The binder, an antibody Fv, covered a patch of a YolD-like protein from Gracilibacillus where a helix carrying glutamates and leucines lay beside a loop of threonine, proline, lysine and asparagine.

Target: MEKDMEKPILSVDQLEEMETTLNEALENSLPVTIKYHKNKRIHQVTGSIKTPKNGKITIVTSDDILFINIGEIIGVNTL

Starting binder: VH: QVQLQQSGAELVKPGASVKLSCKASGYSPPLLDINWVRQRPEQGLEWIGWINPSDGDAQYNEKFKGKATLTTDTSSSTAYMQLSRLTSEDSAVYFCARSNFAGYFDYWGQGTLVTVSA VL: DIVMTQSPATLSVTPGDRVSLSCRASQSVGYYLHWYQQKSHESPRLLIKYASSLQSGIPSRFSGSGSGSDFTLSINSVEPEDVGVYYCQNTHQSPTTFGAGTKLELK

A model of the two together, with the target as the first chain:
């Protein structure tokens, strides 16, 4: 049975790093791995991001298209 | 440098419609959200909605549903806002502003004055 | 909708004063709180993003602090050119909302 997770609190520096990483990936069409907290769980998804929408990020994987609220994102890395 | 160029002032009669434009330049690709903001005389800022130029998806503040219609021209990097069935309550300056996924507005247009007068 | 409450509505200052402007959110917005300055007859301009991160090109006399639901914009030595209206903005959830503004004016 998985244990519920509280949402990690990101620092301002971490938020700025996430923004920089996402902008770079969008401009250069780089895949990203996004960690996000939803329904008391930590999730991870890897794919290509689409043009950002206010309050949401669209990520396209091999199998799916997901919409992740920006406030739920706790980490982003490029591959 | 990033620029948002808005169309010129409009003087219109009650009941008319007006279509405002906001042309984005100075960044590539020009696919970030364009937001629209109303400021009535001596009032604060009211978010109207945004449109994403890559897919035409838009979200509206519920207060402006039925009043504002957002569209884009995919070839010219221009966002449009149509305001319909104008009344004196619609007299205001209308701004466009760019945002990314974080939602803050880093660049603003100069504003378009709309005056609705009988 | 998240309501952003700014106080005071008007602040009268003398150049050189240190001033603080308050913005309170009706529920937590984390650090997704941003500040704008609007001078008379101009568009707003972004001053501070993420509650405390100073935007490029903005004078260092401006600073921001806070998180969650209570935020402060500070000007450590007011200059005459700082006259205008200051707005806070929530981008934590849709719809994005602004406070009613604080007008900064000279005595």
């Amino acid at each position: 049975m998985e244990k519920d997770m509280e949402k990690p609190i990101l620092s301002v520096d971490q938020l700025e790093e996430m923004e920089t990483t996402l902008n770079e990936a969008l401009e250069n069409s780089l895949p990203v791995t996004i960690k996000y907290h939803k329904n008391k769980r930590i999730h991870q998804v890897t794919g290509s991001i689409k043009t950002p929408k206010n309050g949401k990020i669209t990520i396209v994987t091999s199998d799916d298209i997901l919409f992740i609220n920006i406030g739920e994102i706790i980490g982003v890395n490029t591959l | 440098q990033v620029q948002l160029q808005q169309s010129g002032a409009e003087l219109v009669k009650p009941g008319a419609s007006v279509k405002l434009s906001c042309k984005a330049s100075g960044y590539s690709p020009p696919l970030l959200d364009i937001n629209w903001v109303r400021q009535r005389p001596e009032q604060g800022l009211e978010w109207i909605g945004w449109i994403n130029p890559s897919d035409g998806d838009a979200q509206y503040n519920e207060k402006f549903k039925g009043k504002a219609t957002l569209t884009t021209d995919t070839s010219s990097s221009t966002a449009y806002m149509q305001l319909s069935r104008l009344t004196s309550e619609d007299s205001a300056v209308y701004f466009c502003a760019r945002s990314n996924f974080a939602g803050y507005f880093d660049y603003w247009g100069q504003g378009t004055l709309v005056t609705v007068s009988a | 909708d998240i309501v952003m409450t700014q106080s005071p509505a008007t602040l009268s200052v003398t150049p050189g004063d240190r001033v603080s402007l308050s913005c309170r959110a009706s529920q937590s917005v984390g650090y997704y709180l941003h500040w704008y300055q609007q001078k008379s007859h101009e568009s707003p301009r972004l001053l501070i993003k993420y509650a405390s991160s100073l935007q490029s090109g903005i004078p260092s006399r401006f600073s921001g602090s806070g998180s969650g639901s209570d935020f402060t914009l500070s000007i450590n030595s007011v200059e005459p050119e700082d006259v205008g209206v200051y707005y806070c903005q929530n981008t934590h959830q849709s719809p994005t909302t602004f406070g009613a503004g604080t007008k900064l004016e000279l005595k």

All structures and binding outcomes here came from prediction, and none was measured. Binder residues are marked HC (heavy chain) or LC (light chain), and unmarked residues belong to the target. Numbering is sequential along each chain.

## Mutant 1

The edits were HC phenylalanine 101 to leucine and LC tyrosine 50 to phenylalanine. HC Phe101 had rested against Glu19, Leu22, Pro52 and Ile70, while LC Tyr50 lay on Leu15 and Glu16 and hydrogen-bonded to Glu19. This form was predicted to grip less tightly than the starting design, the first running best. No reliable complex emerged, and losing either the ring or the hydroxyl may have mattered.

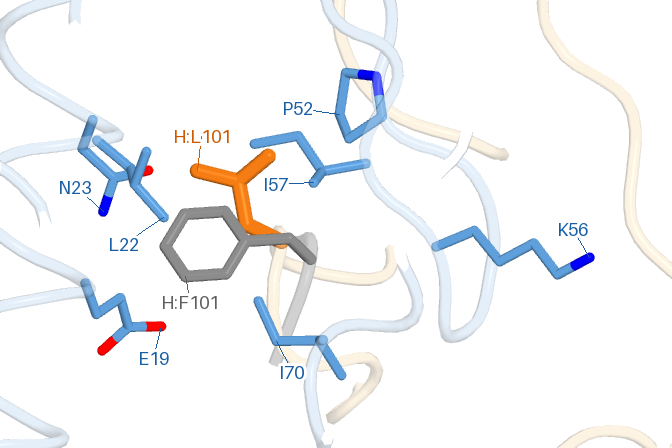
HC phenylalanine 101 to leucine near Leu22, Pro52 and Ile70, with the old side chain gray, the new orange and target residues blue. Only one of the repeated predictions is pictured each time, with dashes for its possible hydrogen bonds; a bond that most other predictions lack is treated as absent in the text.

## Mutant 2

HC aspartate 33 to asparagine came with HC glycine 103 to alanine. The aspartate had grazed Pro52, Lys53 and Asn54, and the glycine only Asn54. Predicted binding decreased. The binder could not be placed with confidence, and such faint contacts did not explain the loss.

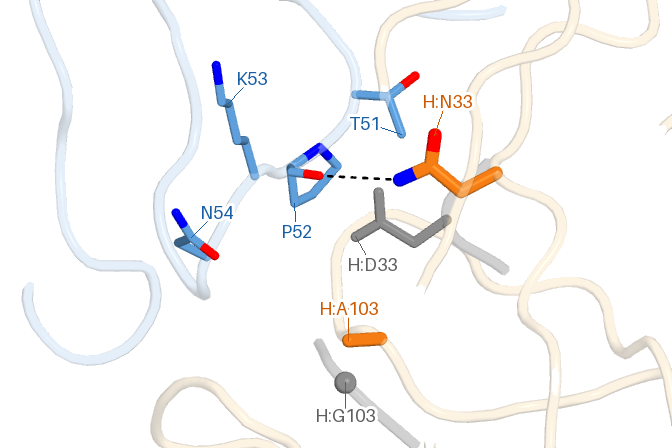
HC aspartate 33 to asparagine and HC glycine 103 to alanine, near Lys53 and Asn54.

## Mutant 3

LC tyrosine 32 to phenylalanine altered a contact with Leu15, Ile70 and Gly71, and LC tyrosine 50 to tryptophan one with Leu15, Glu16 and Glu19. With both present, the binder's hold was expected to stay about the same. The phenylalanine kept only Ile70. The tryptophan kept Leu15 and the Glu19 hydrogen bond, suggesting that its ring NH could stand in for the hydroxyl.

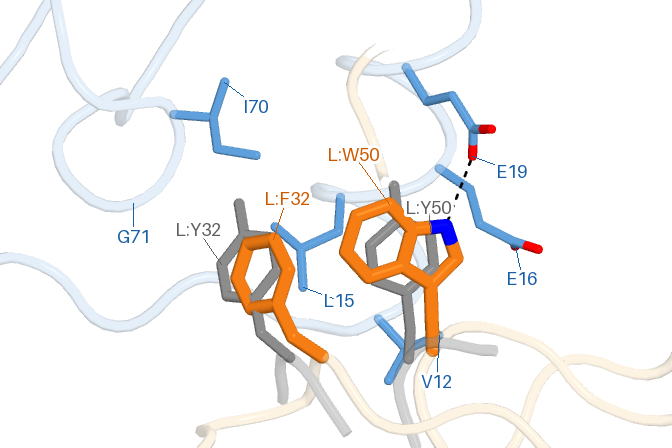
LC tyrosine 50 to tryptophan and LC tyrosine 32 to phenylalanine, near Glu19 and Ile70.

## Mutant 4

This mutant combined HC aspartate 57 to serine, HC asparagine 100 to phenylalanine and LC tyrosine 50 to isoleucine. The aspartate had formed a salt bridge with Lys53, and the other two hydrogen bonds with Glu19. The set was predicted to be highly detrimental. It gave no dependable complex, perhaps because polar links to helix and loop went together.

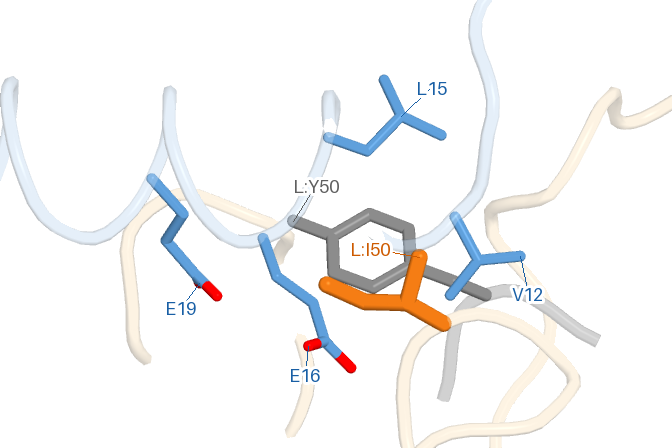
LC tyrosine 50 to isoleucine, near Leu15 and Glu19.

## Mutant 5

HC tyrosine 104 to phenylalanine joined LC tyrosine 50 to isoleucine and LC serine 53 to proline. Both tyrosines had hydrogen-bonded to Glu19, and the serine to Glu16. The variant was predicted to associate less readily than the running best. Its placement was uncertain, plausibly because none of the new side chains could donate to those glutamates.

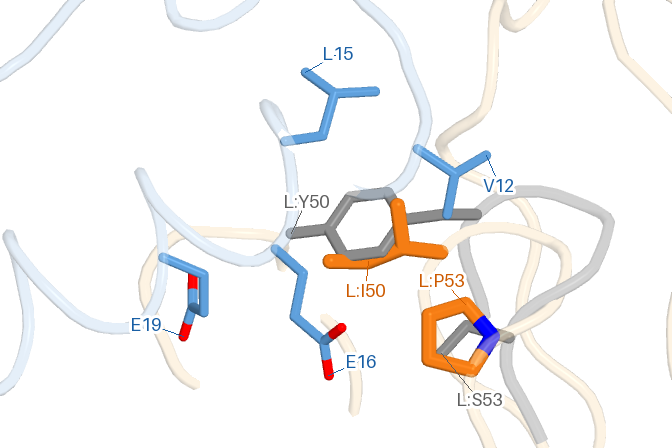
LC tyrosine 50 to isoleucine and LC serine 53 to proline, near Glu16 and Glu19.

## Mutant 6

The edits were HC serine 54 to alanine, HC tyrosine 104 to tryptophan and LC tyrosine 31 to lysine. The old residues had, respectively, brushed Thr51, bonded to Glu19, and covered Val12 and Leu15. By the model's reckoning, this was a weaker binder. No clear arrangement emerged; a charge beside hydrophobic residues or extra bulk at Glu19 could have contributed.

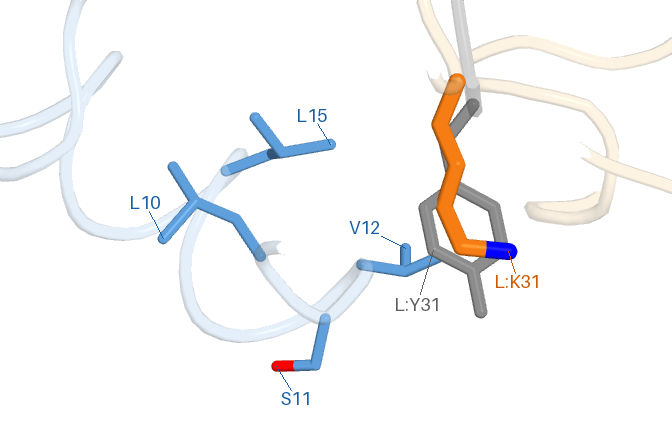
LC tyrosine 31 to lysine, near Val12 and Leu15.

## Mutant 7

HC tryptophan 50 to threonine removed a ring lying against Lys53 and Asn54. This form was predicted to grip about as tightly. The threonine made no lasting contact, while HC Phe101 traded Glu19 for Leu26 and Ile49. The large ring therefore seemed dispensable.

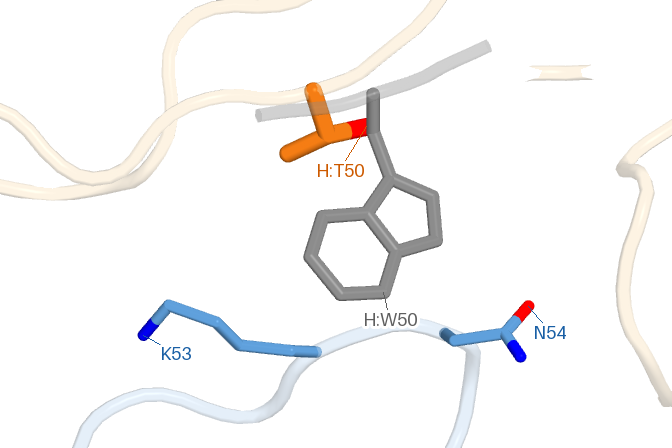
HC tryptophan 50 to threonine, near Lys53 and Asn54.

## Mutant 8

HC tyrosine 104 to proline replaced a residue that both leaned on Glu19 and hydrogen-bonded to it. Computed binding fell sharply, with no trustworthy complex. Proline lacks the ring and hydroxyl of tyrosine and may also have distorted the binder's loop.

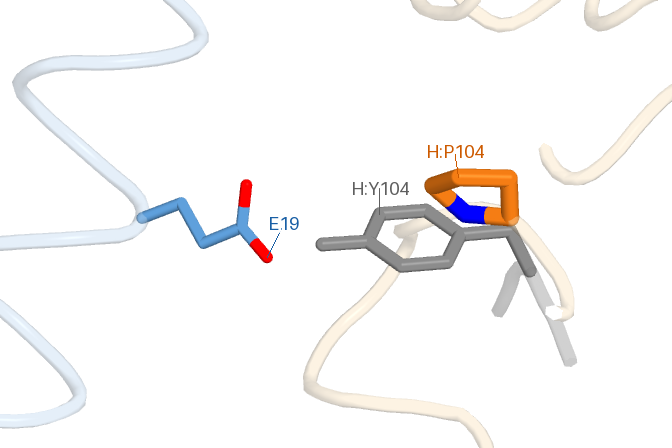
HC tyrosine 104 to proline, near Glu19.

## Mutant 9

LC tyrosine 50 to histidine was paired with LC threonine 91 to glutamate. The tyrosine had met Leu15, Glu16 and Glu19, while the threonine only skimmed Ile70. With these edits, the hold was expected to loosen greatly. The binding geometry was unresolved. Histidine may have fallen short of Glu19, or a charge may have suited Ile70 poorly.

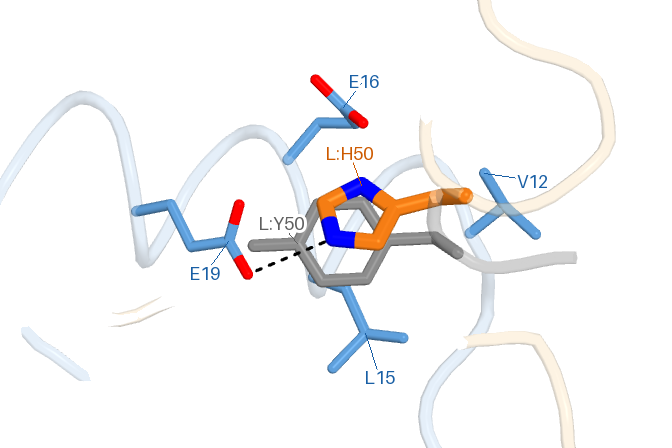
LC tyrosine 50 to histidine, near Glu16 and Glu19.

## Mutant 10

HC aspartate 33 to phenylalanine and HC serine 54 to phenylalanine replaced residues at the fringe of the loop from Thr51 to Asn54. The pair was predicted to be detrimental. HC Phe33 reached Pro52, and HC Phe54 found no steady partner. Contacts also appeared elsewhere, leaving the decline unexplained.

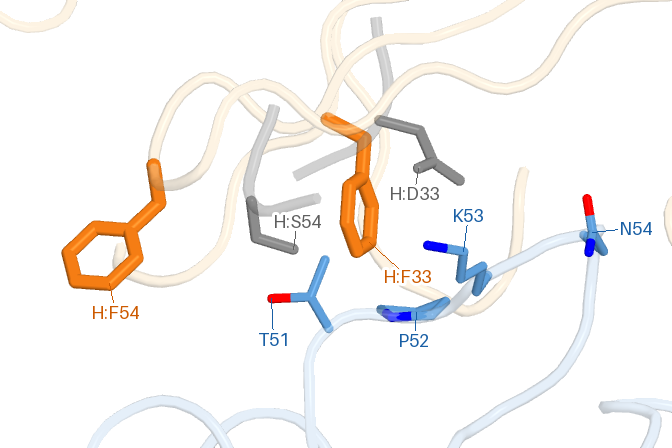
HC aspartate 33 and HC serine 54 each to phenylalanine, near Thr51 and Pro52.

## Mutant 11

LC tyrosine 32 to isoleucine changed the residue covering Leu15, Ile70 and Gly71. The variant was predicted to associate about as readily as the running best. Isoleucine retained Leu15 and Ile70, so hydrophobic bulk apparently sufficed without a ring.

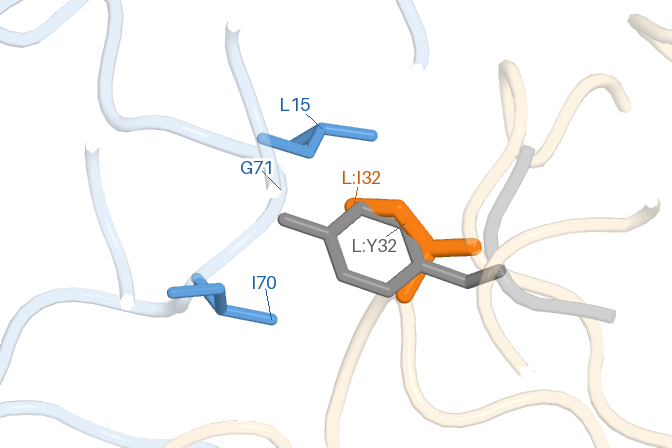
LC tyrosine 32 to isoleucine, near Leu15 and Ile70.

## Mutant 12

HC leucine 32 to tyrosine accompanied HC asparagine 100 to tryptophan. The leucine had lightly touched Leu26, Thr51 and Pro52, and the asparagine had bonded to Glu19. The model rated this a weaker binder. The tyrosine only grazed Asn23 and Glu27, while the tryptophan spread over Glu19, Leu22, Asn23, Leu26 and Pro52 without the hydrogen bond. The added bulk may have fitted poorly despite touching more surface.

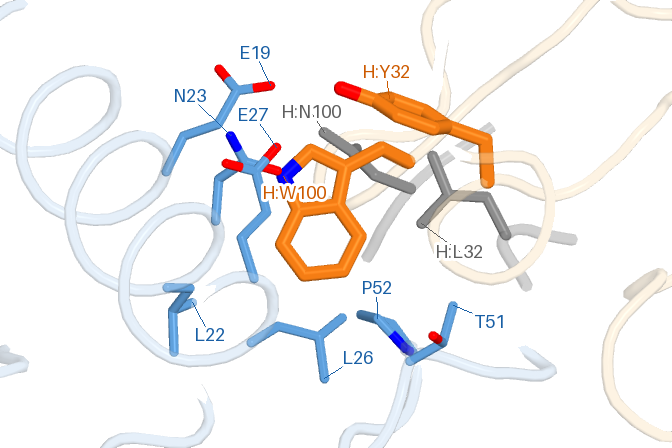
HC asparagine 100 to tryptophan and HC leucine 32 to tyrosine, near Glu19, Asn23 and Leu26.

## Mutant 13

The edits were HC tyrosine 104 to proline, LC tyrosine 32 to tryptophan and LC tyrosine 50 to phenylalanine. LC Tyr32 had covered Leu15, Ile70 and Gly71, and the other tyrosines had bonded to Glu19. This form was predicted to grip far less tightly. It had no reliable placement, and the proline, already damaging alone, could have accounted for that.

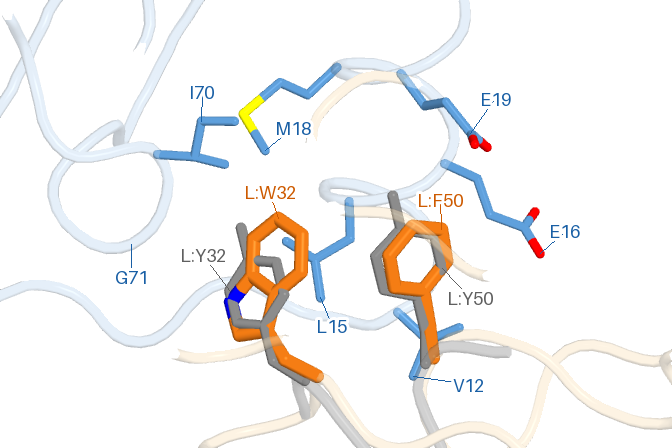
LC tyrosine 50 to phenylalanine and LC tyrosine 32 to tryptophan, near Glu19 and Ile70.

## Mutant 14

This mutant combined HC asparagine 52 to aspartate, HC alanine 102 to methionine and LC glycine 30 to glutamate. Only the asparagine had made a steady contact, with Thr51. Predicted binding increased greatly, and all three edits entered the running best.

HC Asp52 formed a salt bridge with Lys53, and LC Glu30 formed one with Lys7 while touching Ile9. HC Met102 reached Leu15, Met18, Glu19 and Ile70. Both charge pairing and a flexible hydrophobic chain filling unused space were plausible causes, but no edit was tested alone.

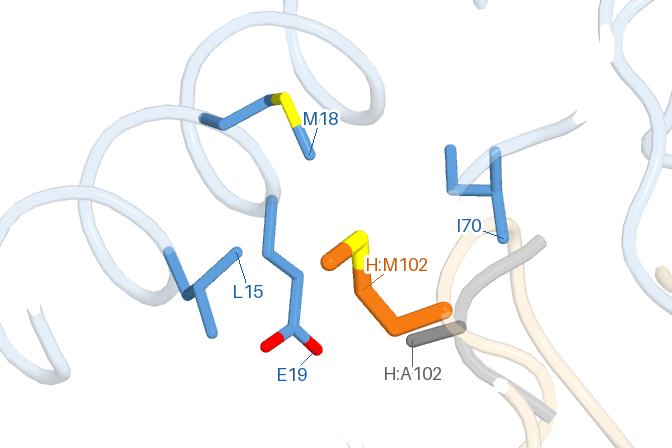
HC alanine 102 to methionine, near Leu15, Met18 and Ile70.

## Mutant 15

HC glycine 103 to alanine returned by itself, at a position now without steady target contact. With it present, the hold was expected to tighten, and it was carried forward. The methyl group met Asn54, HC Ser99 gained a hydrogen bond to Asn54, and HC Asp52 gained one to Thr51. Alanine may have steadied the binder's loop. The loss in mutant 2 could have reflected its companion edit or the different background.

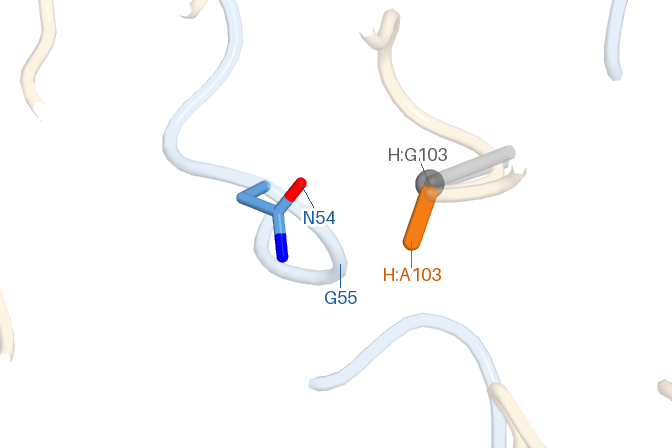
HC glycine 103 to alanine, near Asn54 and Gly55.

## Mutant 16

HC tryptophan 50 to valine and HC asparagine 100 to glycine removed a ring against Lys53 and Asn54 and a hydrogen bond to Glu19. The model judged this a stronger binder, and it became the running best. Valine kept Asn54, glycine just brushed Pro52, HC Leu32 settled on Pro52, and HC Gln59 bonded to Asn54. Smaller residues may have let their neighbors approach, although neither edit could be credited separately.

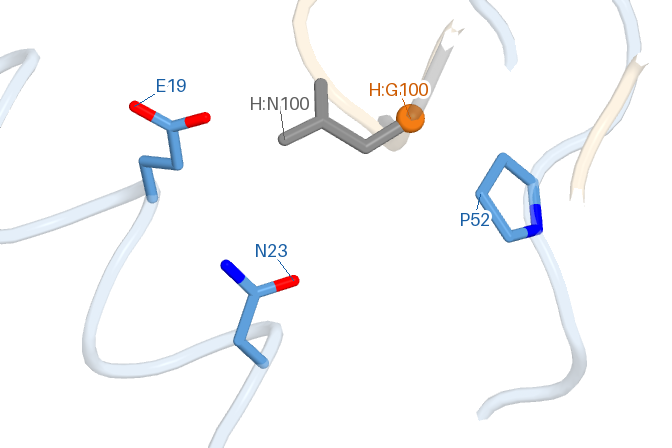
HC asparagine 100 to glycine, near Glu19 and Pro52.

## Mutant 17

HC leucine 31 to arginine was paired with LC tyrosine 31 to leucine. HC Leu31 had scarcely met Thr51, whereas LC Tyr31 lay along Ile9, Leu10, Ser11 and Val12. The edits were predicted to be strongly detrimental. The arginine bonded to the backbone of Leu26, and the new leucine gained Leu15 but missed Ile9 and Leu10. HC Asp33 and HC Gln59 lost their hydrogen bonds to Asn54, suggesting a disturbance beyond the edited sites.

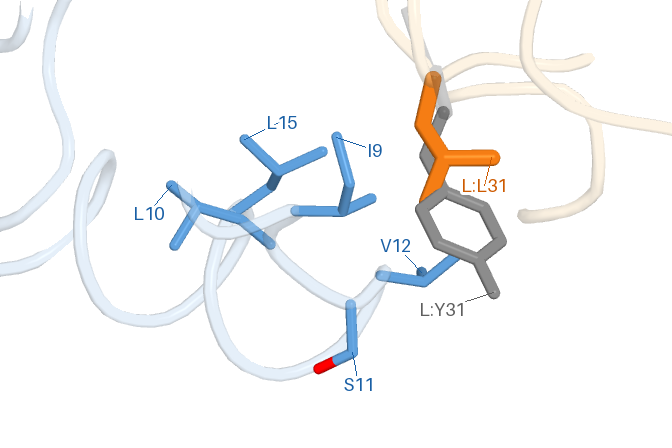
LC tyrosine 31 to leucine, near Ile9, Val12 and Leu15.

## Mutant 18

LC serine 53 to asparagine replaced a hydrogen-bond partner of Glu16. The variant was predicted to associate about as readily as the running best and was not kept. Asparagine preserved the bond, so either polar side chain seemed adequate. A new salt bridge from LC Lys49 to Glu16 brought no evident benefit.

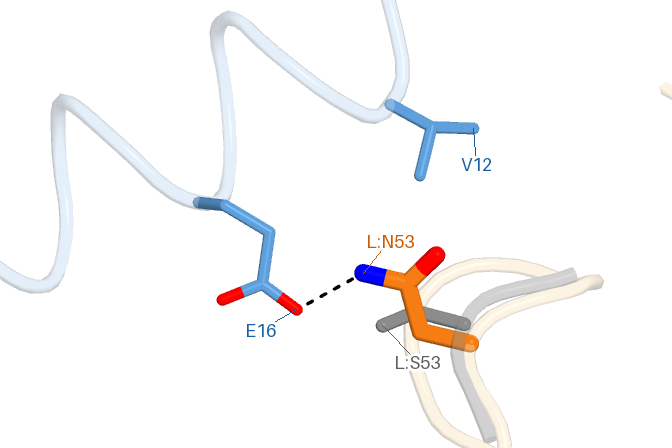
LC serine 53 to asparagine, near Val12 and Glu16.

## The final design

The overall best was mutant 16, predicted to bind far better than the start. Its edits left HC Val50, Asp52, Gly100, Met102 and Ala103, together with LC Glu30.

Final binder: VH: QVQLQQSGAELVKPGASVKLSCKASGYSPPLLDINWVRQRPEQGLEWIGVIDPSDGDAQYNEKFKGKATLTTDTSSSTAYMQLSRLTSEDSAVYFCARSGFMAYFDYWGQGTLVTVSA VL: DIVMTQSPATLSVTPGDRVSLSCRASQSVEYYLHWYQQKSHESPRLLIKYASSLQSGIPSRFSGSGSGSDFTLSINSVEPEDVGVYYCQNTHQSPTTFGAGTKLELK

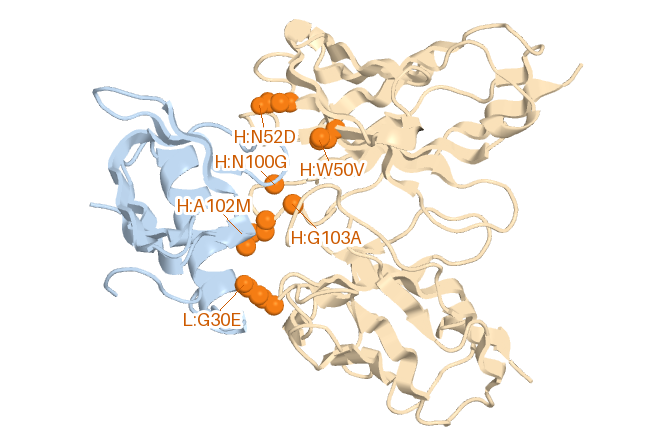
The whole final complex, with the target pale blue, the binder pale orange and side chains that differ from the start as orange spheres.

Along the helix, the predictions favored aromatic hydrogen-bond donors facing Glu19, namely tyrosine at HC 104 and tyrosine or tryptophan at LC 50, with a small polar residue at LC 53 for Glu16. Hydrophobic contact was carried by HC Phe101 among Leu22, Leu26, Ile49 and Pro52, by HC Met102 against Met18, and by LC Tyr31 along Ile9 to Val12. LC 32 accepted an aromatic or aliphatic side chain over Ile70.

The favored design also met the target's lysines with acids: HC Asp52, Asp55 and Asp57 around Lys53, and LC Glu30 at Lys7. It kept HC 50, 100 and 103 small, with polar partners for Asn54 at HC 33 and 59.

The clearest thing to avoid was proline at HC 104. On the weaker evidence of combined edits, the predictions also disfavored large rings at HC 100, removing the donor at LC 50, and replacing HC Asp33 or LC Tyr31.